Engineer: The target is a methylated-DNA--[protein]-cysteine S-methyltransferase from Actinomycetota: MTTTLHHLSVPTPTTPLTVLLDGNTVVASGFASADALRERLSEPTALVAAPADHPVGTALRAWLAGDEGALDRVEVSQPGTDFQQQVWAALRAIPAGRTRSYGEVAAAVGRPGASRAVGSACARNRLAPFVPCHRVLPADGATGAYAWGADVKRWLLDAEASATT

The starting design is an 80-residue minibinder: MDAYERLKAYLEERGAVDRLALFQLRYIEIVKEEGPENMEDLETAMQRLRKLYRRRYGGDPEVMRELEKYLKEIKREFAQ

Here is the predicted structure of the unmutated complex.
Amino acid sequence: MTTTLHHLSVPTPTTPLTVLLDGNTVVASGFASADALRERLSEPTALVAAPADHPVGTALRAWLAGDEGALDRVEVSQPGTDFQQQVWAALRAIPAGRTRSYGEVAAAVGRPGASRAVGSACARNRLAPFVPCHRVLPADGATGAYAWGADVKRWLLDAEASATT
Amino acid sequence: MDAYERLKAYLEERGAVDRLALFQLRYIEIVKEEGPENMEDLETAMQRLRKLYRRRYGGDPEVMRELEKYLKEIKREFAQ
Repeated sequence: MTTTLHHLSVPTPTTPLTVLLDGNTVVASGFASADALRERLSEPTALVAAPADHPVGTALRAWLAGDEGALDRVEVSQPGTDFQQQVWAALRAIPAGRTRSYGEVAAAVGRPGASRAVGSACARNRLAPFVPCHRVLPADGATGAYAWGADVKRWLLDAEASATT
Repeated sequence: MDAYERLKAYLEERGAVDRLALFQLRYIEIVKEEGPENMEDLETAMQRLRKLYRRRYGGDPEVMRELEKYLKEIKREFAQ
């Protein structure tokens, strides 16, 4: 059985951002091509271009124009363990312009000391930047790793910090 | 030099460019190079740059006037 998803890409100050859509729900997103994102899905998937006026496209352009909260209203879904789901929910609660350490996220989900497991959940996140794992930093203040590259993470953090000050 | 490069040079000469401003200028450059069918994306990138500069230099009418002048020229060149 083949699932059909819409795809949509927008330019950014860095690599283009692509989303894969089931209706109005983002089921994959990242700073890569639609084909690269499709390869990460577990099911055979056909891709069809999203309509030009798709509401997620409208939200992405609002976000890129400076509405830092525009992505908070977009419905998202990804498979994961209960722990992963708890981490991703905690990430989504971090406001734009704020950051947390991996340890702080671990404590927030009721597992103090589980910083490495939080890092693993961040690495498995398929919904950047809607689930904002870029807002989690090492405790020492370094930018840290990011699945889509340090340039993208730095831009996201800089843009979000500027909007709240 | 095209209008984008003149804008960048003007802002650099004024000391009005930091790391975030460079990202936002590169955003305009990227969209401009992708082709004329991307006018909505160009307008998005320009809105982001205006918001940054209004926040930082809104009390300096010369910087804001020159910014708008160059953005209009970029848009005109893009539409050609």

How does it sit on the target?

Analyst: The predictions give it no dependable placement, so it begins as the current lead with no contacts to describe. All structures and binding effects discussed here are computed, and none is an experimental measurement.

Engineer: The first step is R to M at position 48, in the binder's helix 3. What happens?

Analyst: Predicted affinity rises sharply, and this becomes the current lead. The binder now takes a defined position, with M48 against the target's P13 and L64. That nonpolar patch probably accepts methionine much more readily than a charged arginine.

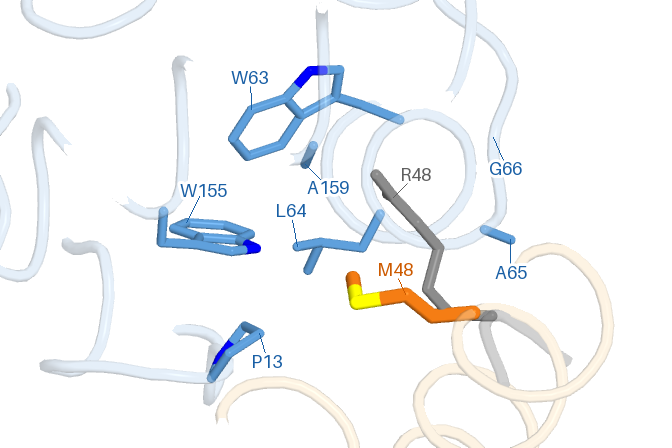
R to M at position 48, with the old side chain gray, the new one orange, and target residues including P13 and L64 blue. Only one of the repeated predictions is pictured each time, with dashes for its possible hydrogen bonds; the discussion ignores those that don't recur across predictions.

Engineer: What about R to D at position 19 in helix 2, with K to T at position 51 and R to H at position 55 in helix 3?

Analyst: That ranks far worse, with no reliable placement. In the lead, R19 forms a salt bridge with target D158, despite lying near target R154. K51 hydrogen-bonds to the target backbone at A65, and R55 at S162 and A163. Aspartate may repel D158, and the shorter replacements may not reach the backbone, but these effects can't be separated.

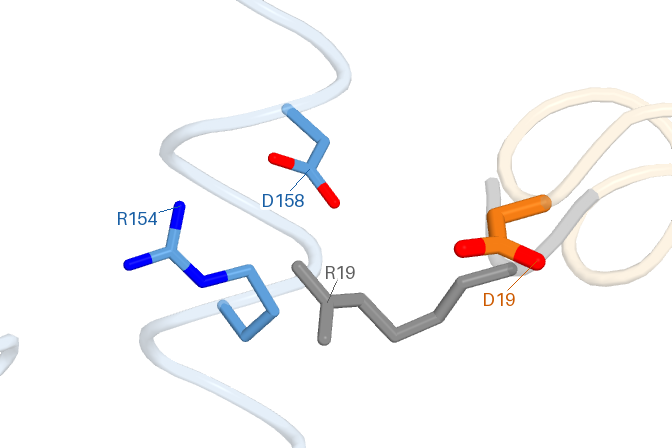
R to D at position 19, beside target R154 and D158.

Engineer: And F to Y at position 23, in helix 2?

Analyst: It is predicted to be deleterious, so the lead stands. F23 rests on target T14, D151 and W155. Tyrosine keeps those contacts, reaches P13 and hydrogen-bonds to D151, while binder R26 gains a salt bridge to D151. However, binder M48 loses target P13, which may outweigh the gains.

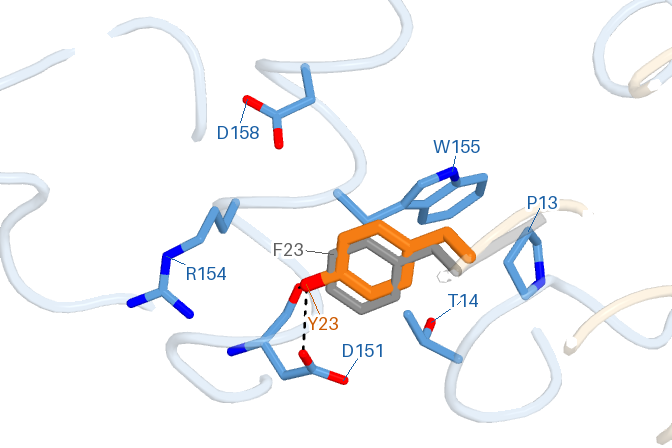
F to Y at position 23, among target P13, T14, D151 and W155.

Engineer: How does Y to F at position 27, one turn along, fare?

Analyst: The modelled interface deteriorates badly, leaving no settled arrangement. Y27 lies along the target loop from P11 to P13 and hydrogen-bonds to the backbone of P11. Phenylalanine lacks only the hydroxyl, which suggests that this bond is an important anchor.

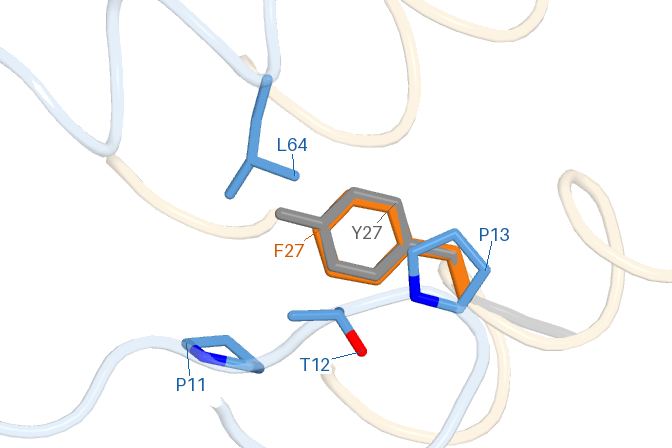
Y to F at position 27, by target P11, T12 and P13.

Engineer: Suppose we combine F to Y at position 23, Y to M at position 27 and R to K at position 55.

Analyst: Predicted affinity falls steeply, and the binder's position becomes uncertain. The mutations alter the ring beside target W155, the anchor at P11 and the bonds to S162 and A163. Losing the Y27 hydroxyl is a plausible cause, though this step doesn't isolate it.

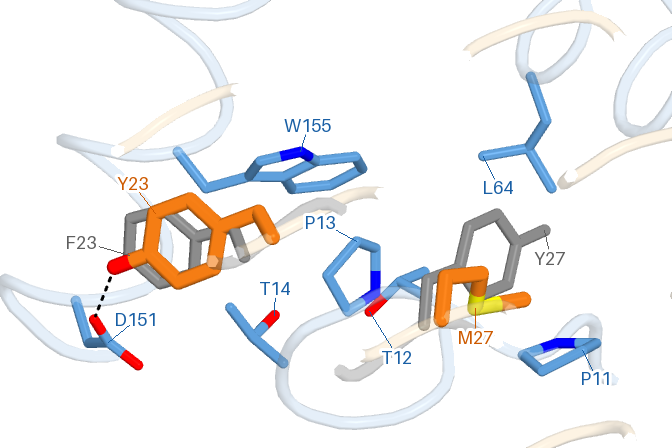
F to Y at position 23 and Y to M at position 27, with target P11, P13, D151 and W155.

Engineer: Next is Y to R at position 27, plus E to H at position 40 and D to E at position 41 in helix 3.

Analyst: This ranks far worse too, and cannot be placed with confidence. In the lead, E40 touches target R61, while D41 pairs with its charge and contacts target P11. Disturbing both acids while replacing Y27 probably weakens the hold on that region.

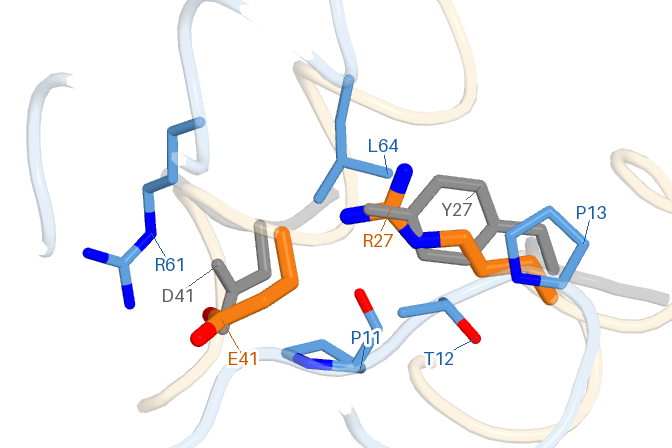
Y to R at position 27 and D to E at position 41, overlaid on the earlier pose near target P11 and R61.

Engineer: What does L to H at position 20, in helix 2, do?

Analyst: The mutation is predicted to be strongly deleterious. L20 nestles against D158 and A159 on a target helix, and with histidine no clear binding mode remains. A polar, rigid ring seems a poor match for the space leucine fills.

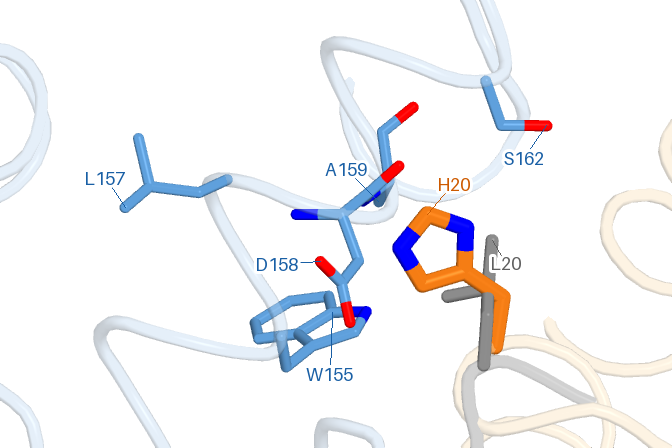
L to H at position 20, laid onto the earlier pose by target D158 and A159.

Engineer: And E to M at position 34, further along that helix?

Analyst: The modelled interface improves, making this the current lead. Glutamate only grazes target P11, whereas methionine packs against it, probably because a nonpolar chain suits the proline ring. Binder E40 also gains a salt bridge with target R61.

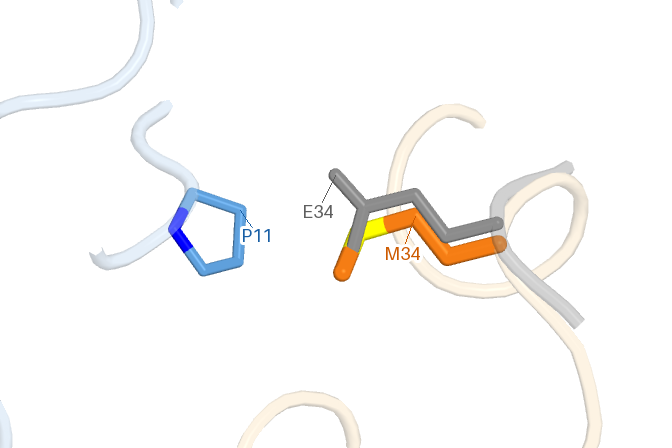
E to M at position 34, next to target P11.

Engineer: Now take F to Y at position 23, M to A at position 48 and R to K at position 55.

Analyst: Together they rank better, and all three carry forward. Y23 adds contact with target P13 and hydrogen bonds to the side chain and backbone of D151. A48 merely brushes target L64 and A65, giving up methionine's packing. K55 still touches target S162, but trades arginine's hydrogen bonds there for one to the T165 backbone.

Elsewhere, binder Y27 reaches target L64, and binder K51 bonds to the backbone of target G66. Since tyrosine at 23 ranks worse as a lone mutation in an earlier lead, its value may depend on its neighbours.

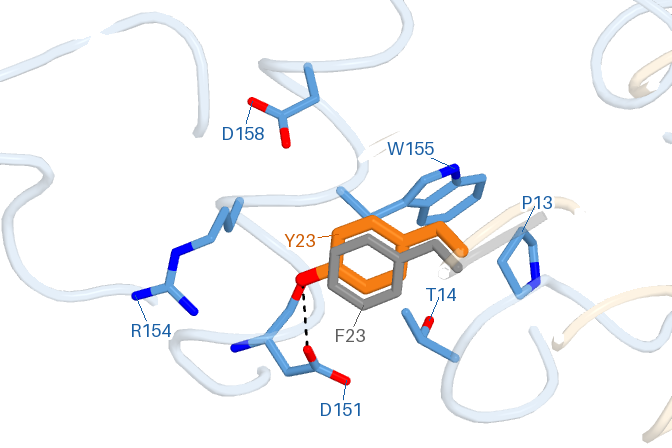
F to Y at position 23, surrounded by target P13, T14, D151 and W155.

Engineer: What comes of T to S at position 44, in helix 3?

Analyst: Predicted affinity falls, so threonine stays. T44 fits against target R61, L64 and A65. Serine keeps the latter two and swaps packing on R61 for a hydrogen bond to its backbone, while binder A48 settles onto A65. Apparently that doesn't repay the missing methyl group.

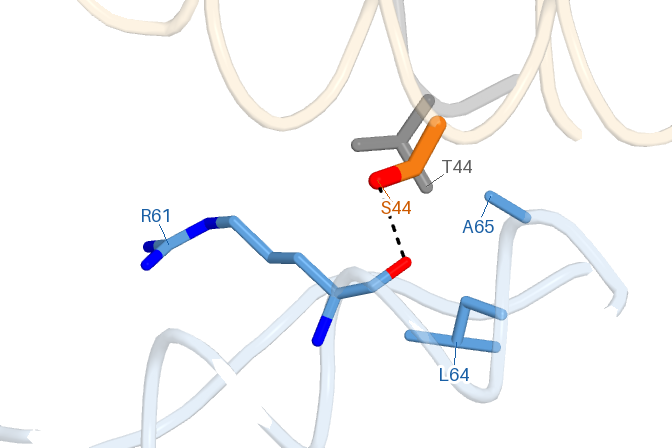
T to S at position 44, facing target R61, L64 and A65.

Engineer: How about R to D at position 19, L to M at position 20 and K to N at position 55?

Analyst: The set is predicted to be highly deleterious, with no trustworthy docking. It removes the salt bridge to target D158, reshapes the side chain on A159 and shortens the one reaching T165. Any of these could contribute.

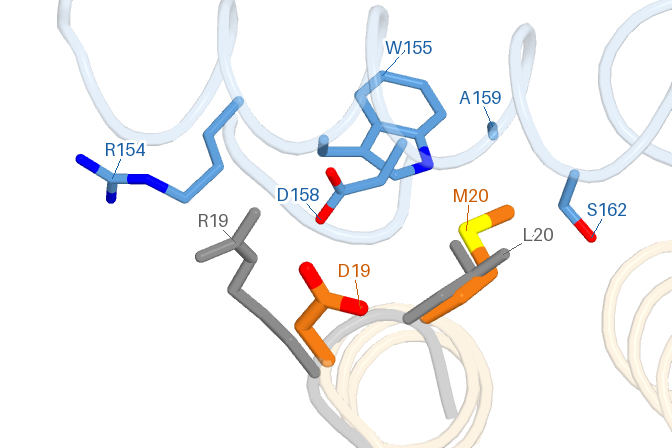
L to M at position 20 and R to D at position 19, superimposed on the earlier pose near target R154, D158 and A159.

Engineer: Then Y to V at position 23, Q to F at position 24 and T to E at position 44?

Analyst: That variant ranks far worse, and its placement is unresolved. Valine cannot make tyrosine's bonds to target D151. Phenylalanine adds bulk where Q24 only skims target P13 and W155, and glutamate brings charge toward L64 and A65. Their individual effects are unknown.

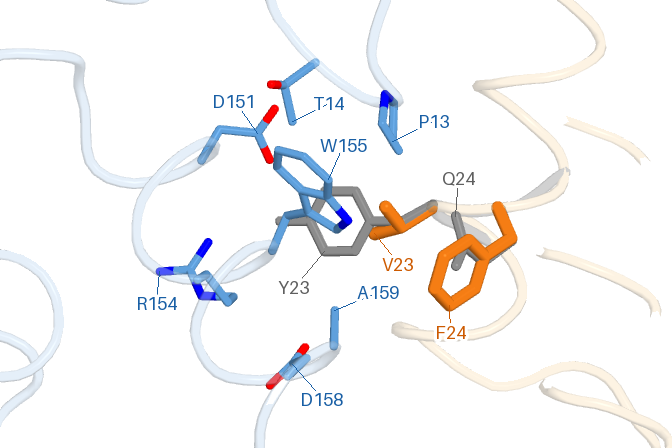
Y to V at position 23 and Q to F at position 24, set on the earlier pose with target P13, D151 and W155.

Engineer: What is the result of Y to E at position 27?

Analyst: Predicted affinity falls a long way, and no firm pose emerges. Y27 now covers target L64 as well as P11 through P13. A charged glutamate offers neither a ring for that surface nor a donor for the backbone bond, which likely explains the fall.

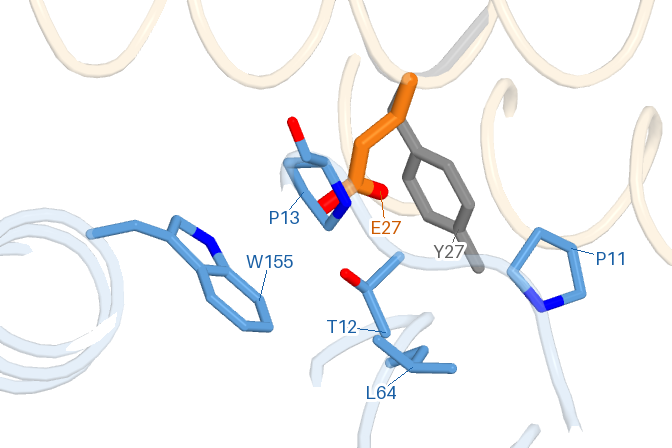
Y to E at position 27, overlaid on the earlier pose beside target P11, P13 and L64.

Engineer: And A to M at position 48, bringing methionine back?

Analyst: The modelled interface deteriorates greatly, so alanine remains. Methionine presses on target L64, which alanine hardly reaches, but binder E40 loses its salt bridge to target R61, T44 its packing on R61, and K51 its packing on target G66. Methionine outranks arginine in the starting design, yet here its bulk seems to keep helix 3 from seating closely.

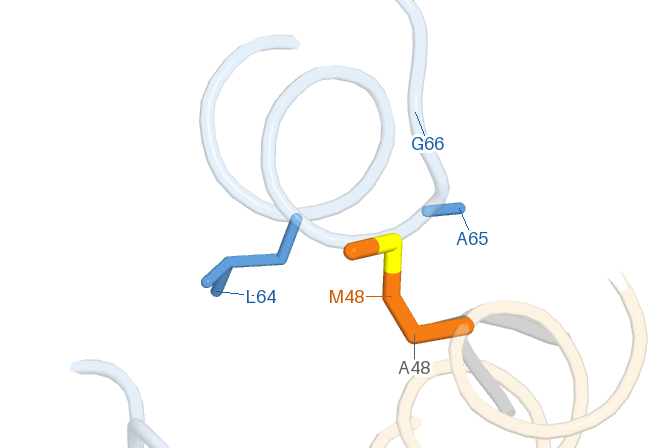
A to M at position 48, near target L64, A65 and G66.

Engineer: Where does R to N at position 26, in helix 2, land?

Analyst: It ranks far worse, without a convincing placement. R26 makes only glancing contact with target P13 and D151, so the contacts don't explain so large an effect. Longer-range attraction to D151 is one possibility.

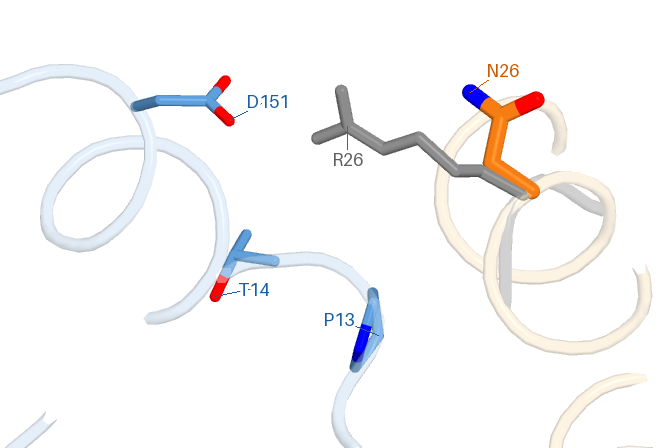
R to N at position 26, laid onto the earlier pose with target P13, T14 and D151.

Engineer: What about Y to R at position 27 on its own?

Analyst: It is predicted to be severely deleterious, and the binder again has no definite position. Arginine can donate hydrogen bonds, but probably cannot reproduce how tyrosine both bonds to the target's P11 backbone and covers P13 and L64.

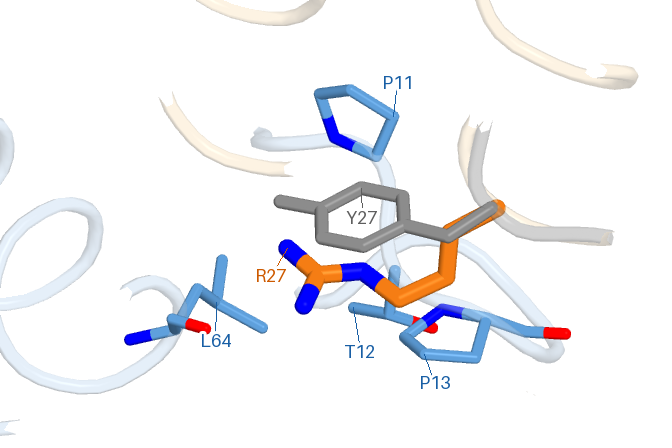
Y to R at position 27, placed on the earlier pose by target P11, T12, P13 and L64.

Engineer: And D to I at position 41?

Analyst: Predicted affinity falls markedly, leaving the lead unchanged. Isoleucine still contacts target P11 but cannot form the salt bridge with R61. Binder T44 also slips off target R61, and K55 off target S162, although A48 gains packing on target A65. The charge pair appears to help position the whole helix.

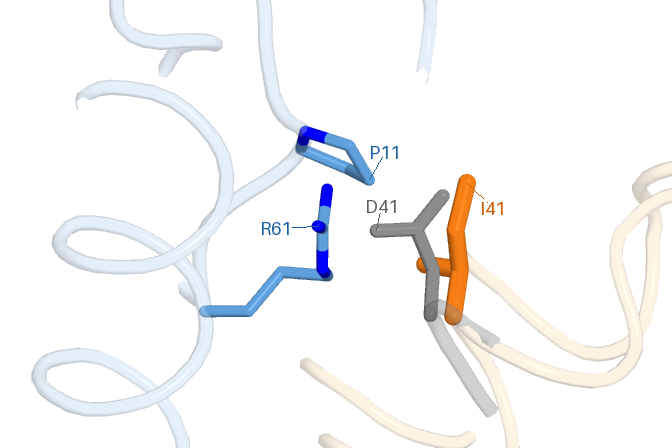
D to I at position 41, with target P11 and R61.

Engineer: Which design ranks best overall?

Analyst: The lead from step nine, which ranks far better than the start and has a confidently predicted interface. It carries Y23, M34, A48 and K55: MDAYERLKAYLEERGAVDRLALYQLRYIEIVKEMGPENMEDLETAMQALRKLYRKRYGGDPEVMRELEKYLKEIKREFAQ

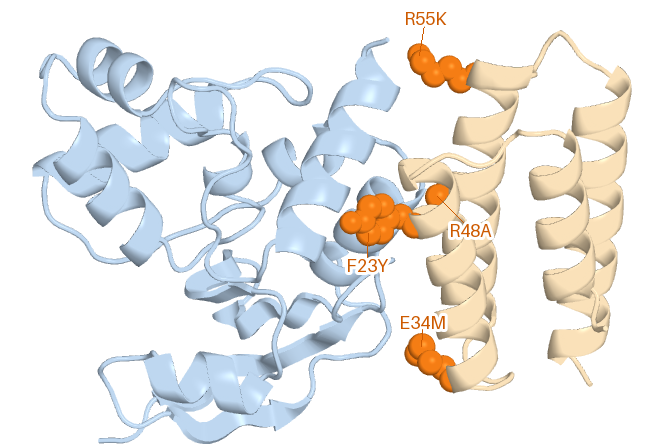
The whole final complex, with the target pale blue, the binder pale orange and side chains that differ from the start as orange spheres.

Engineer: So what does this target want from a binder?

Analyst: On helix 2, the predictions favor tyrosine at 27, supplying both a ring and a hydroxyl to the target's P11 to P13 loop, with nonpolar I30, V31 and M34 around those prolines. They also favor an aromatic residue at 23 against target W155, leucine at 20 against A159, and arginines at 19 and 26 near the target's acids, though position 19 is only varied in combination.

On helix 3, they favor acids at 40 and especially 41 facing target R61, threonine at 44 and, in the final setting, a small alanine at 48. Binder Q47 rests on target A65, while K51 and K55 hydrogen-bond to the target backbone.

The predictions argue against replacing Y27, placing charge against the P13 and L64 patch, or gaining one local contact at the expense of those along the rest of the helix.